# Antibody Fv variants against a Caulobacteraceae PepSY domain-containing protein

Target sequence: MSRLVLTFAALAVLTPAIGHASSPDAWAAFQADVRAKCLAAAQAQGMKTPEVIVHPLGTEAYGVAVLREGTDKRICVYGKQSKKVELTPAT

Starting Fv, with the heavy and light chains each numbered sequentially: VH: QVQLVQSGAEVKKPGSSVKVSCKASGGSLSNSYISWVRQAPGQGLEWMGGIARSQGYLNYAQKFQGRVTITADESTSTAYMELSSLRSEDTAVYYCARSRSDKNAWKYDVWGKGTTVTVSS VL: QSVLTQPPSVSAAPGQKVTISCSGSSSNHVFPFFSWYQQLPGTAPKLLIYDNSKRPSGIPDRFSGSKSGTSATLGITGLQTGDEADYYCGTLDSWSNFEYVFGGGTKLTVL

This is the structural model for those sequences.
């Protein structure tokens, strides 16, 4: 019984990465999440190993990445609060 | 409070180059995306390119690729745009504009007053 | 050639309402967040609207923005003679390697 409480407490250590946009580490973590989620969404839509470039500009609510694979180019929009992404159609 | 102070008007001959400066006053360029936008007399706004120096990002409009060079010096908080092989159709007002790359990006919320470049023989 | 198409001019009387359209072509892949800029005669452009509908501090609420698909609309109510200016929409263009693009501009005349 007590050993299950210790494993449950270890799971409670995970904190959200959002809310630290003003520090360099928070920006790096944010850009890494944008890259990872945009890549996953692109692969779900049939891209294989696209180049993913996180754009330096975002909106208050969204991050943005560019995906390129051969002649296929897409914009990926990342919701900062939802942490969900949406891709433009294939070109 | 941040202001973009541009260098003065220039008169240039065809075939020469011009380098326009844009100094951030009351802030730094470390979290800024600086773009260059020109406007020929009686015409609309034309984006030329932009730089986010601290993020290693640089992009040029395809129309100006090969003729435009955009740089930034973070120690002096100054961005530069150089346009080479000038022609009469390069006569325009050249603006620098800033967007914050770390918070409220995607908007050109601060503009310089513009630098008039006249290309004539 | 223009990725974003705006009417070249619009006009209305003081106190009235006007809308200015900005249409992305069906063949381009514009970023779905638009900004609007006001350029008074002889001055630099000024940001009016960003993220389709948000106003920067100091912009009165009689200026509004909206988006439908790849098209954006600027609305101005309670028109004043001081609103006479050129208005530009802008966004990213995925076809041109993510260049920023402006619409051709709309001249607003207040009669």
């Amino acid at each position: 019984m007590s050993r299950l409480v210790l494993t449950f407490a270890a799971l409670a250590v995970l904190t959200p990465a959002i809310g630290h946009a003003s520090s360099p580490d928070a920006w790096a973590a944010f850009q890494a999440d944008v890259r990872a989620k945009c890549l996953a969404a692109a692969q779900a839509q049939g891209m294989k190993t696209p180049e993913v470039i996180v754009h330096p500009l975002g909106t208050e609510a969204y991050g943005v990445a560019v995906l390129r694979e051969g002649t296929d180019k897409r914009i990926c929009v990342y919701g900062k609060q939802s942490k969900k992404v949406e891709l433009t159609p294939a070109t | 409070q941040v202001q973009l102070v541009q260098s003065g008007a220039e008169v240039k001959k065809p075939g020469s180059s011009v380098k326009v400066s844009c100094k951030a006053s009351g802030g730094s360029l470390s979290n800024s995306y600086i773009s260059w936008v020109r406007q020929a007399p009686g015409q609309g706004l034309e984006w030329m390119g932009g730089i986010a120096r601290s993020q290693g990002y640089l992009n040029y409009a395809q129309k100006f690729q090969g003729r435009v060079t955009i740089t930034a010096d973070e120690s002096t908080s100054t961005a530069y745009m150089e346009l080479s092989s000038l022609r009469s159709e390069d006569t325009a007002v050249y603006y620098c504009a800033r967007s914050r790359s770390d918070k409220n990006a995607w908007k050109y919320d601060v503009w310089g007053k513009g630098t008039t470049v006249t290309v004539s023989s | 050639q223009s990725v974003l198409t705006q009417p070249p001019s619009v006009s209305a009387a003081p106190g009235q309402k006007v809308t200015i359209s900005c249409s992305g072509s069906s063949s381009n892949h514009v970023f779905p967040f638009f900004s609007w800029y006001q350029q008074l005669p002889g001055t630099a452009p000024k940001l009016l609207i960003y993220d389709n509908s948000k106003r920067p501090s100091g912009i009165p609420d009689r200026f509004s923005g909206s988006k439908s698909g790849t098209s954006a609309t600027l609305g101005i109510t309670g028109l004043q003679t001081g609103d006479e200016a050129d208005y530009y929409c802008g966004t990213l263009d995925s076809w041109s390697n993510f260049e920023y693009v402006f619409g051709g501009g709309t001249k607003l005349t207040v009669l």

Every structure and outcome here is a computed prediction, and none rests on a binding measurement.

## Variant 1

Heavy A52T/D102K with light Y50K underperformed the starting design in silico by a wide margin. In that parent, heavy A52 in CDR-H2 lay against target P56, heavy D102 in CDR-H3 grazed target A21, and light framework Y50 grazed target E60. The variant could not be placed reliably on the target, so its contacts offered no explanation.

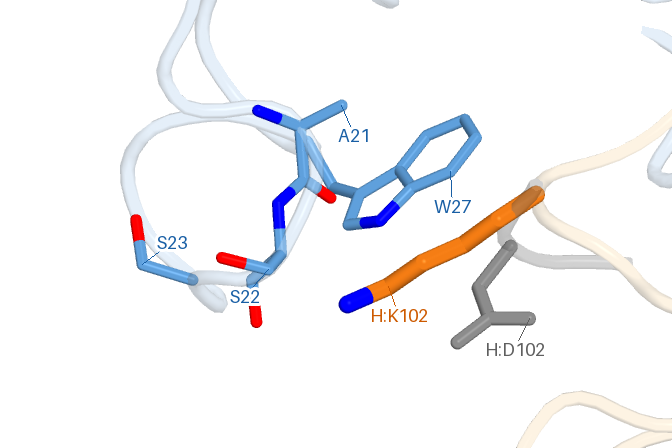
Heavy D102K overlaid on the earlier pose near target A21, S22, S23 and W27, with the old side chain gray, the new one orange and target residues blue. Throughout, dashed lines are the polar contacts of just the one model drawn; the discussion ignores those that don't recur across predictions.

## Variant 2

Heavy A105L with light S94V underperformed the parent in silico. Heavy A105 in CDR-H3 had rested on target L57 and G58, and light S94 in CDR-L3 on target I75. Both replacements added hydrophobic bulk, but the modelled pose was too uncertain to show whether either fitted.

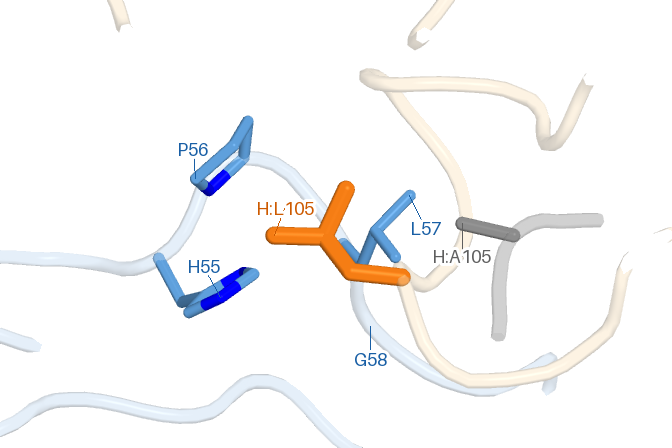
Heavy A105L overlaid on the earlier pose beside target H55, P56, L57 and G58.

## Variant 3

Combining heavy Y57S/W106Y with light Y50V gave a variant that underperformed in silico. Heavy Y57 in CDR-H2 had hydrogen-bonded to target H55 and covered P56, while heavy W106 in CDR-H3 had spanned target H55, L57, G58, T59 and V64. Shrinking these aromatics and light Y50 may have removed useful surface, although no dependable pose emerged to confirm it.

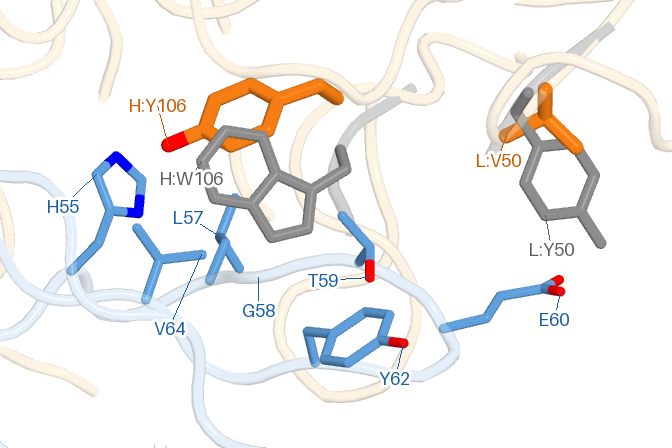
Heavy W106Y and light Y50V with target H55, L57 to E60, Y62 and V64.

## Variant 4

Light W95F, in CDR-L3, matched the parent in silico and was not kept. Phenylalanine met target T91 just as tryptophan had, suggesting that the smaller ring sufficed in this pose. Elsewhere, heavy W106 stopped packing against target G58.

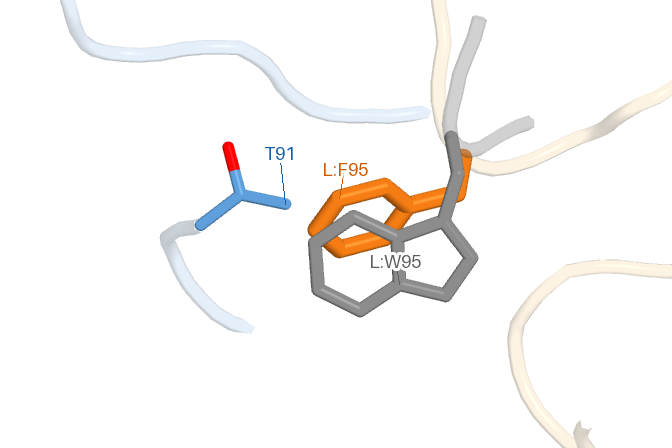
Light W95F beside target T91, with the old binder overlaid on the new pose.

## Variant 5

Heavy D102Y outperformed the parent in silico and became the new parent. Aspartate had only brushed target A21, whereas tyrosine packed against A21 and the helix residues W27 and F30. Its backbone also formed hydrogen bonds with target K80 and the backbone of P56. An aromatic ring probably suited this nonpolar patch better than a short, charged side chain.

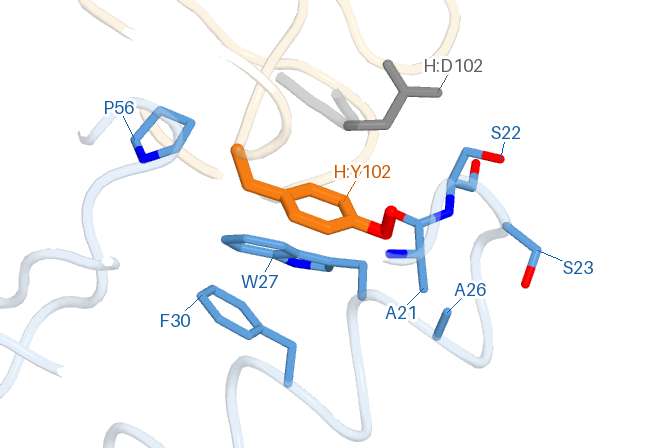
Heavy D102Y with target A21, S22, S23, A26, W27, F30 and P56, the old binder overlaid on the new pose.

## Variant 6

With heavy Q55R and light W95F, the Fv greatly underperformed its parent in silico. Heavy position 55, in CDR-H2, still touched target W27, but the pose moved and light position 95 went from target T91 to K73. Heavy Y33 and A52 both left target P56, and new CDR-H3 contacts along target L57 to E60 apparently did not compensate. Light W95F had been neutral on the earlier parent, which pointed tentatively to the arginine or the combination.

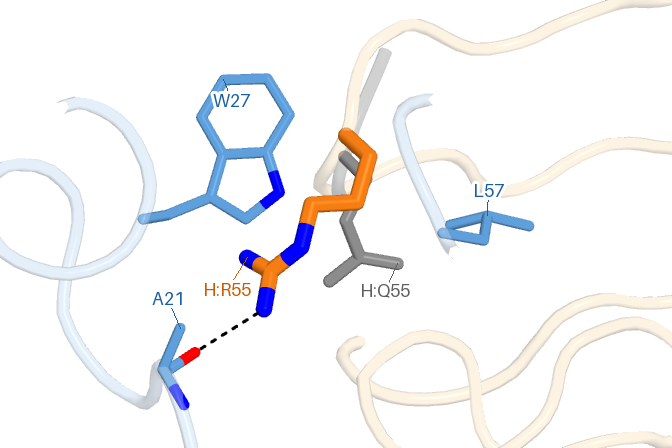
Heavy Q55R near target A21, W27 and L57, with the old binder overlaid on the new pose.

## Variant 7

Heavy Y102H with light D51S/F98L underperformed in silico. In a shifted pose, the histidine touched target S22 and W27 but lacked the tyrosine's F30 contact and backbone hydrogen bonds. Light D51 in CDR-L2 had engaged target T59 and the E60 backbone, whereas serine found no stable partner. Light position 98 in CDR-L3 kept target V66 and exchanged I75 for H55 and V64. Any of these mutations could have contributed.

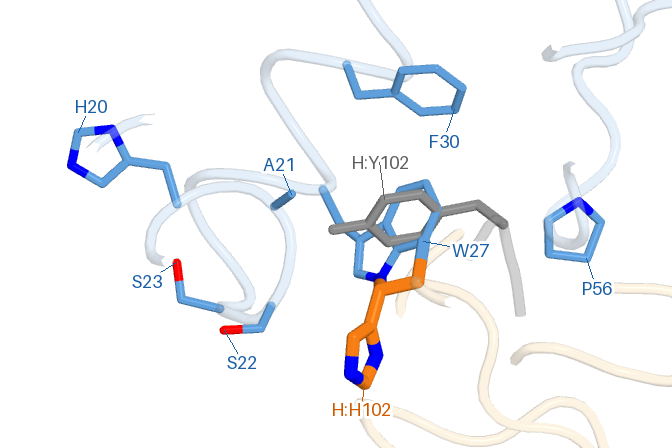
Heavy Y102H among target H20 to S23, W27, F30 and P56.

## Variant 8

Heavy S99Y/S101G with light Y50L outperformed the parent in silico by a large margin, and all three mutations were carried forward. In CDR-H3, heavy Y99 offered a ring to target L57, which serine had also touched, while heavy G101 gave up target P56 and only skimmed W27 and L57. Light L50 still lay against target E60, without the tyrosine's hydrogen bond.

The pose shifted, bringing heavy A52 onto target W27 and letting heavy Q55 hydrogen-bond to the backbone of target P24 and A28. Heavy Y57 released target I53 and H55. Closer engagement of the helix may explain the gain, but no mutation was tested alone.

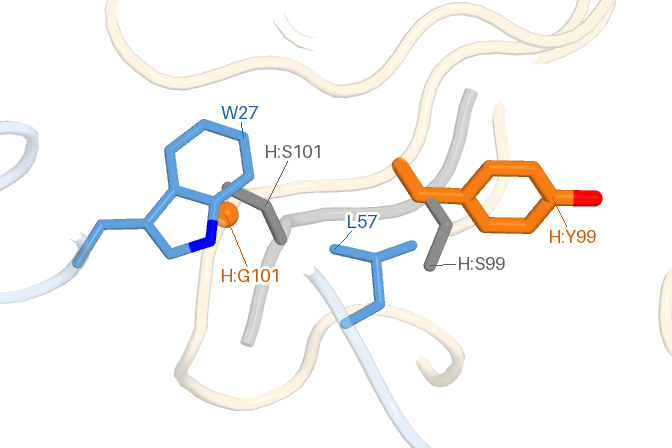
Heavy S99Y/S101G near target W27 and L57, with the old binder overlaid on the new pose.

## Variant 9

Light P32L/S94F outperformed the parent in silico and replaced it. Light S94 had touched target I75 and made a backbone hydrogen bond to K73. Phenylalanine lost that bond but covered target V64, V66 and I75, nonpolar strand residues well suited to a ring. In CDR-L1, light L32 just reached I75, where proline had made no lasting contact. Light V30 and W95 also gained contacts on this patch as light F31 left it. Better hydrophobic coverage was the likely benefit of the pair.

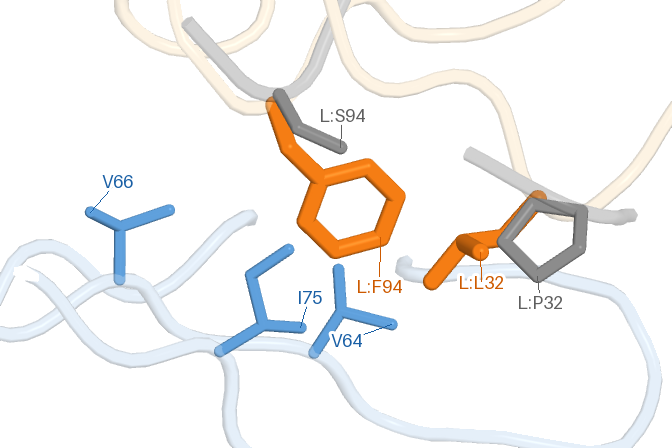
Light P32L/S94F with target V64, V66 and I75.

## Variant 10

Light N97D, in CDR-L3, was on a par with the parent in silico and was not adopted. The asparagine's hydrogen bond to target R68 gave way to salt bridges with R68 and K73 and a contact with I53. However, light W95 stopped packing against target V66, K73 and R74, which may have cancelled the benefit of pairing the charges.

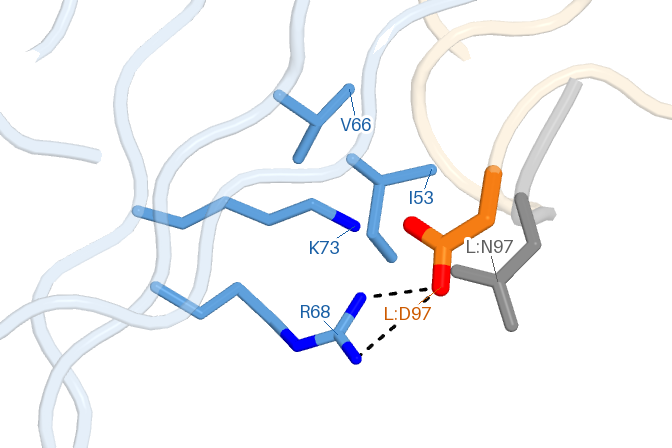
Light N97D with target I53, V66, R68 and K73.

## Variant 11

Heavy Y102I/A105V with light D51Y strongly underperformed in silico. The isoleucine held none of the tyrosine's contacts with target W27, F30 and K80, and heavy position 105 moved from target L57 to E60. Light Y51 touched target T59 but lacked the aspartate's hydrogen bonds to T59 and the backbone of E60 and A61. The pose changed and CDR-H2 lost helix contacts, so the damage could not be traced to one mutation.

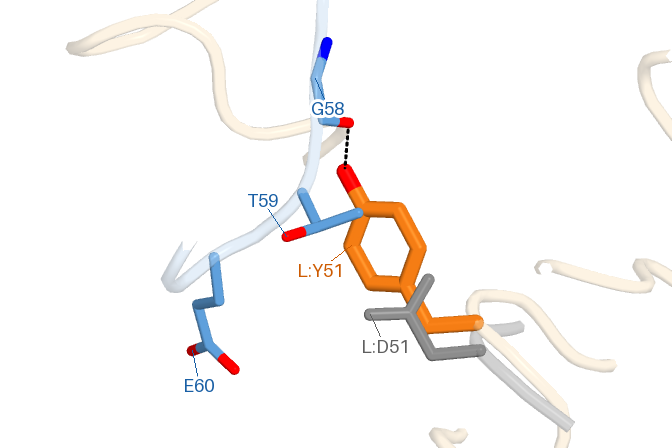
Light D51Y beside target G58, T59 and E60, with the old binder overlaid on the new pose.

## Variant 12

The variant carrying heavy Y33M/Y102F and light L32T also underperformed severely in silico. Heavy Y33 in CDR-H1 had bridged target W27, P56 and L57, but methionine merely grazed L57. As the pose shifted, heavy F102 left the helix and only brushed target E60, and light T32 lost the faint contact with target I75. Although Y102F removed just a hydroxyl, the accompanying mutations left that group's importance unresolved.

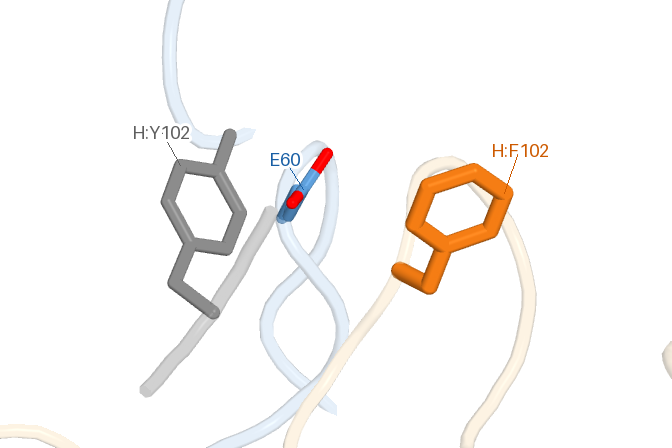
Heavy Y102F near target E60, with the old binder overlaid on the new pose.

## Variant 13

Heavy G101E with light F33A/F94Y underperformed the parent in silico. The glutamate hydrogen-bonded to target S22 and touched W27, but neighbouring heavy Y102 lost W27, F30 and its bond to K80, perhaps through crowding. In CDR-L1, light A33 kept target T59 but not Y62. Light Y94 retained target V64 while losing V66 and I75, possibly because its hydroxyl suited that nonpolar surface poorly.

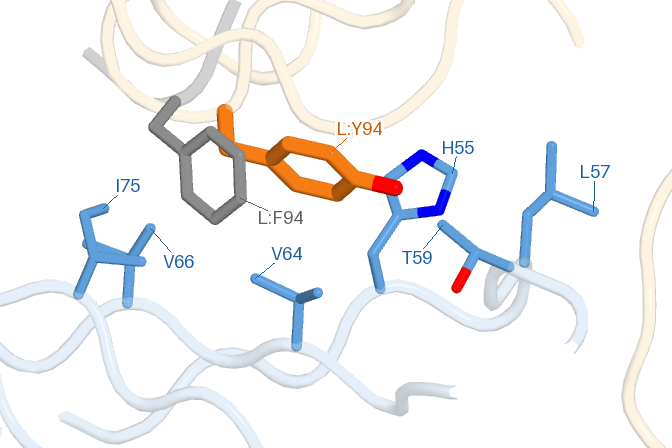
Light F94Y with target H55, L57, T59, V64, V66 and I75.

## Variant 14

Heavy S32L, in CDR-H1, underperformed markedly in silico. Serine had only skimmed target W27, and leucine made no persistent contact. Heavy N31 lost target S23, and heavy Q55 lost its hydrogen bonds to the backbone of target P24 and A28. The larger side chain probably disturbed the loops facing the helix.

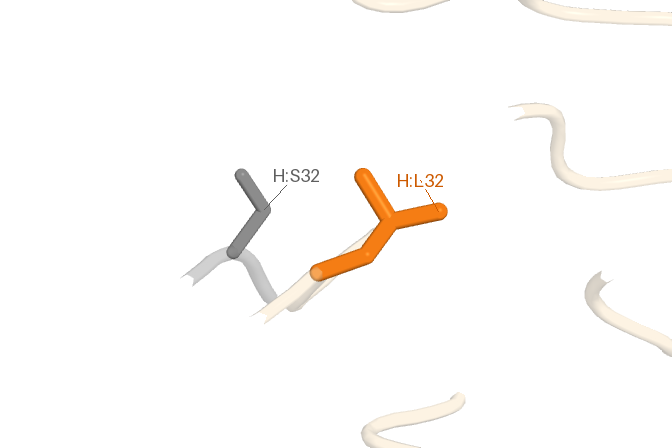
Heavy S32L, with the old binder overlaid on the new pose and no target residue near enough to draw.

## Variant 15

Heavy N31Y with light F94P came out level with the parent in silico, which was retained. In CDR-H1, the tyrosine traded the asparagine's target S23 contact and hydrogen bond to the S22 backbone for packing against W27. Light P94 still covered target V64 and I75, though not V66. Both positions may have been tolerant, or a gain at one may have masked a loss at the other.

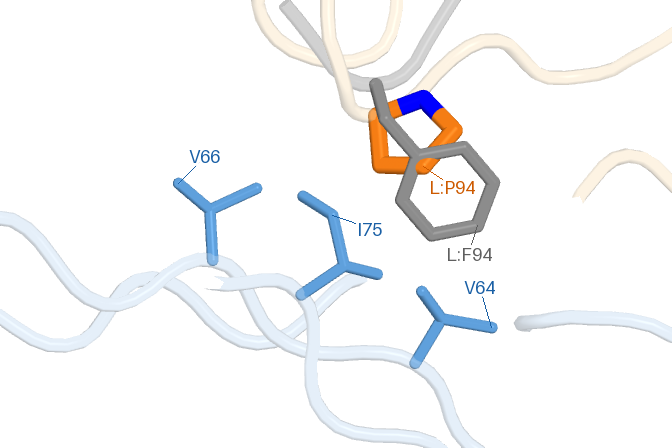
Light F94P with target V64, V66 and I75.

## Variant 16

In silico, heavy G101D with light F98G substantially underperformed the parent. Light F98 had covered target I53, H55, V64, A65 and V66, and glycine reached none of them. The aspartate gained hydrogen bonds to target S22, while heavy Y102 stopped packing against target K80. Uncovering the largely nonpolar strand surface was a plausible cause, though the aspartate may have shared responsibility.

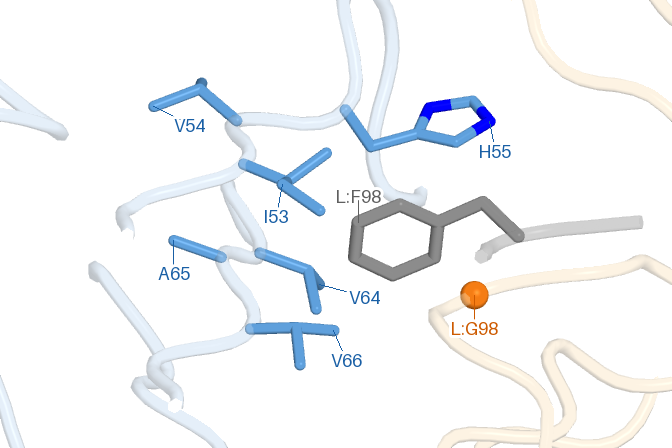
Light F98G with target I53, V54, H55, V64, A65 and V66.

## Variant 17

Heavy Q55R/W106F neither outperformed nor underperformed in silico, and the parent stayed. Arginine lost the glutamine's hydrogen bonds but still lay along target W27, A28 and Q31. Phenylalanine covered target L57 to E60 and kept the backbone hydrogen bond to E60, though not the tryptophan's bond to G58. Preserved packing may have been enough. Set beside variant 6, this suggested that the effect of Q55R depended on context.

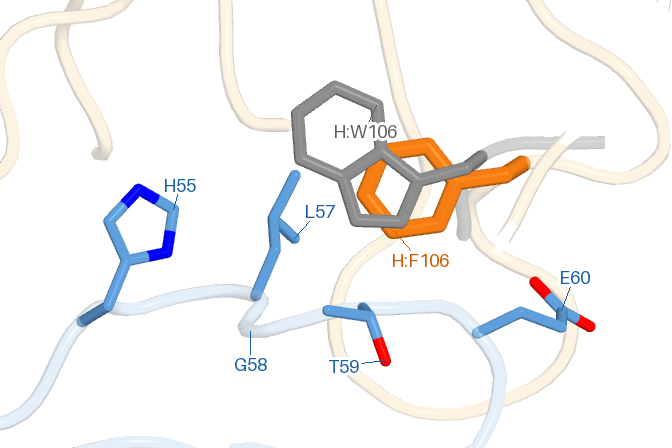
Heavy W106F with target H55 and L57 to E60.

## Variant 18

Light L92G, in CDR-L3, underperformed the parent in silico by a long way. Leucine had rested against target H55, and glycine left that contact empty. Across the interface, heavy N31, A52 and Q55 lost interactions with target S23, W27 and P24, respectively. The leucine may therefore have helped set the orientation of the whole Fv.

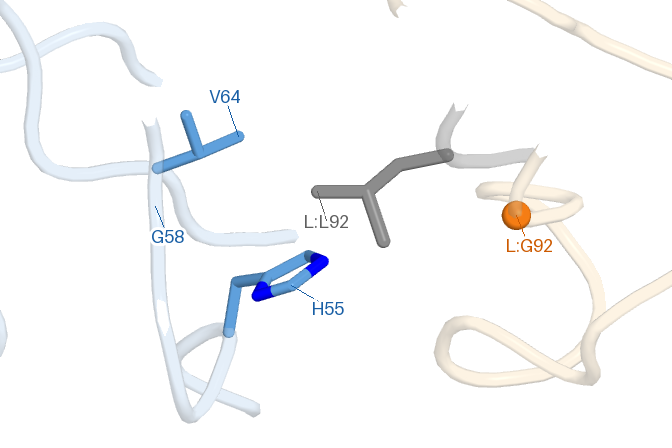
Light L92G with target H55, G58 and V64.

## Best design and what the predictions favor

Variant 9 was the best overall, combining heavy S99Y/S101G/D102Y with light P32L/Y50L/S94F. It greatly outperformed the starting design in silico, and its interface was predicted with confidence.

Final sequence: VH: QVQLVQSGAEVKKPGSSVKVSCKASGGSLSNSYISWVRQAPGQGLEWMGGIARSQGYLNYAQKFQGRVTITADESTSTAYMELSSLRSEDTAVYYCARYRGYKNAWKYDVWGKGTTVTVSS VL: QSVLTQPPSVSAAPGQKVTISCSGSSSNHVFLFFSWYQQLPGTAPKLLILDNSKRPSGIPDRFSGSKSGTSATLGITGLQTGDEADYYCGTLDFWSNFEYVFGGGTKLTVL

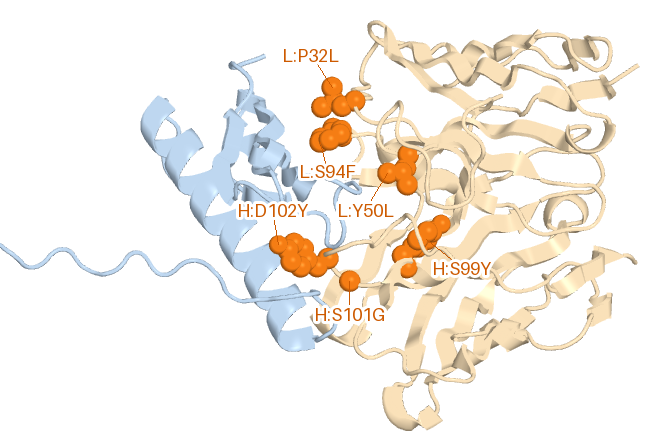
The final complex, with the target pale blue, the binder pale orange and side chains that differ from the start shown as orange spheres.

At the target helix, the predictions favored tyrosine at heavy 102 against W27 and F30, the only gain isolated to one mutation. Heavy Y33 bridged the helix and the adjoining loop. Small residues nearby appeared useful: leucine at heavy 32 was costly, and both variants with an acid replacing heavy G101 underperformed, though each carried other mutations.

Along the target loop from H55 to A61, the favored design placed aromatics at heavy 99 and 106, leucine at light 92 against H55, and light D51 as a hydrogen-bond partner for T59 and the adjacent backbone. On the target strands, the predictions favored nonpolar coverage of I53, V64, V66 and I75, supplied by light F94, W95 and F98. Extra salt bridges to target R68 and K73 brought no net gain.

The predictions argued most directly against bulk at heavy 32 and glycine at light 92. With less certainty, they also argued against replacing heavy Y33, heavy Y102 or light D51, or removing the ring of light F98.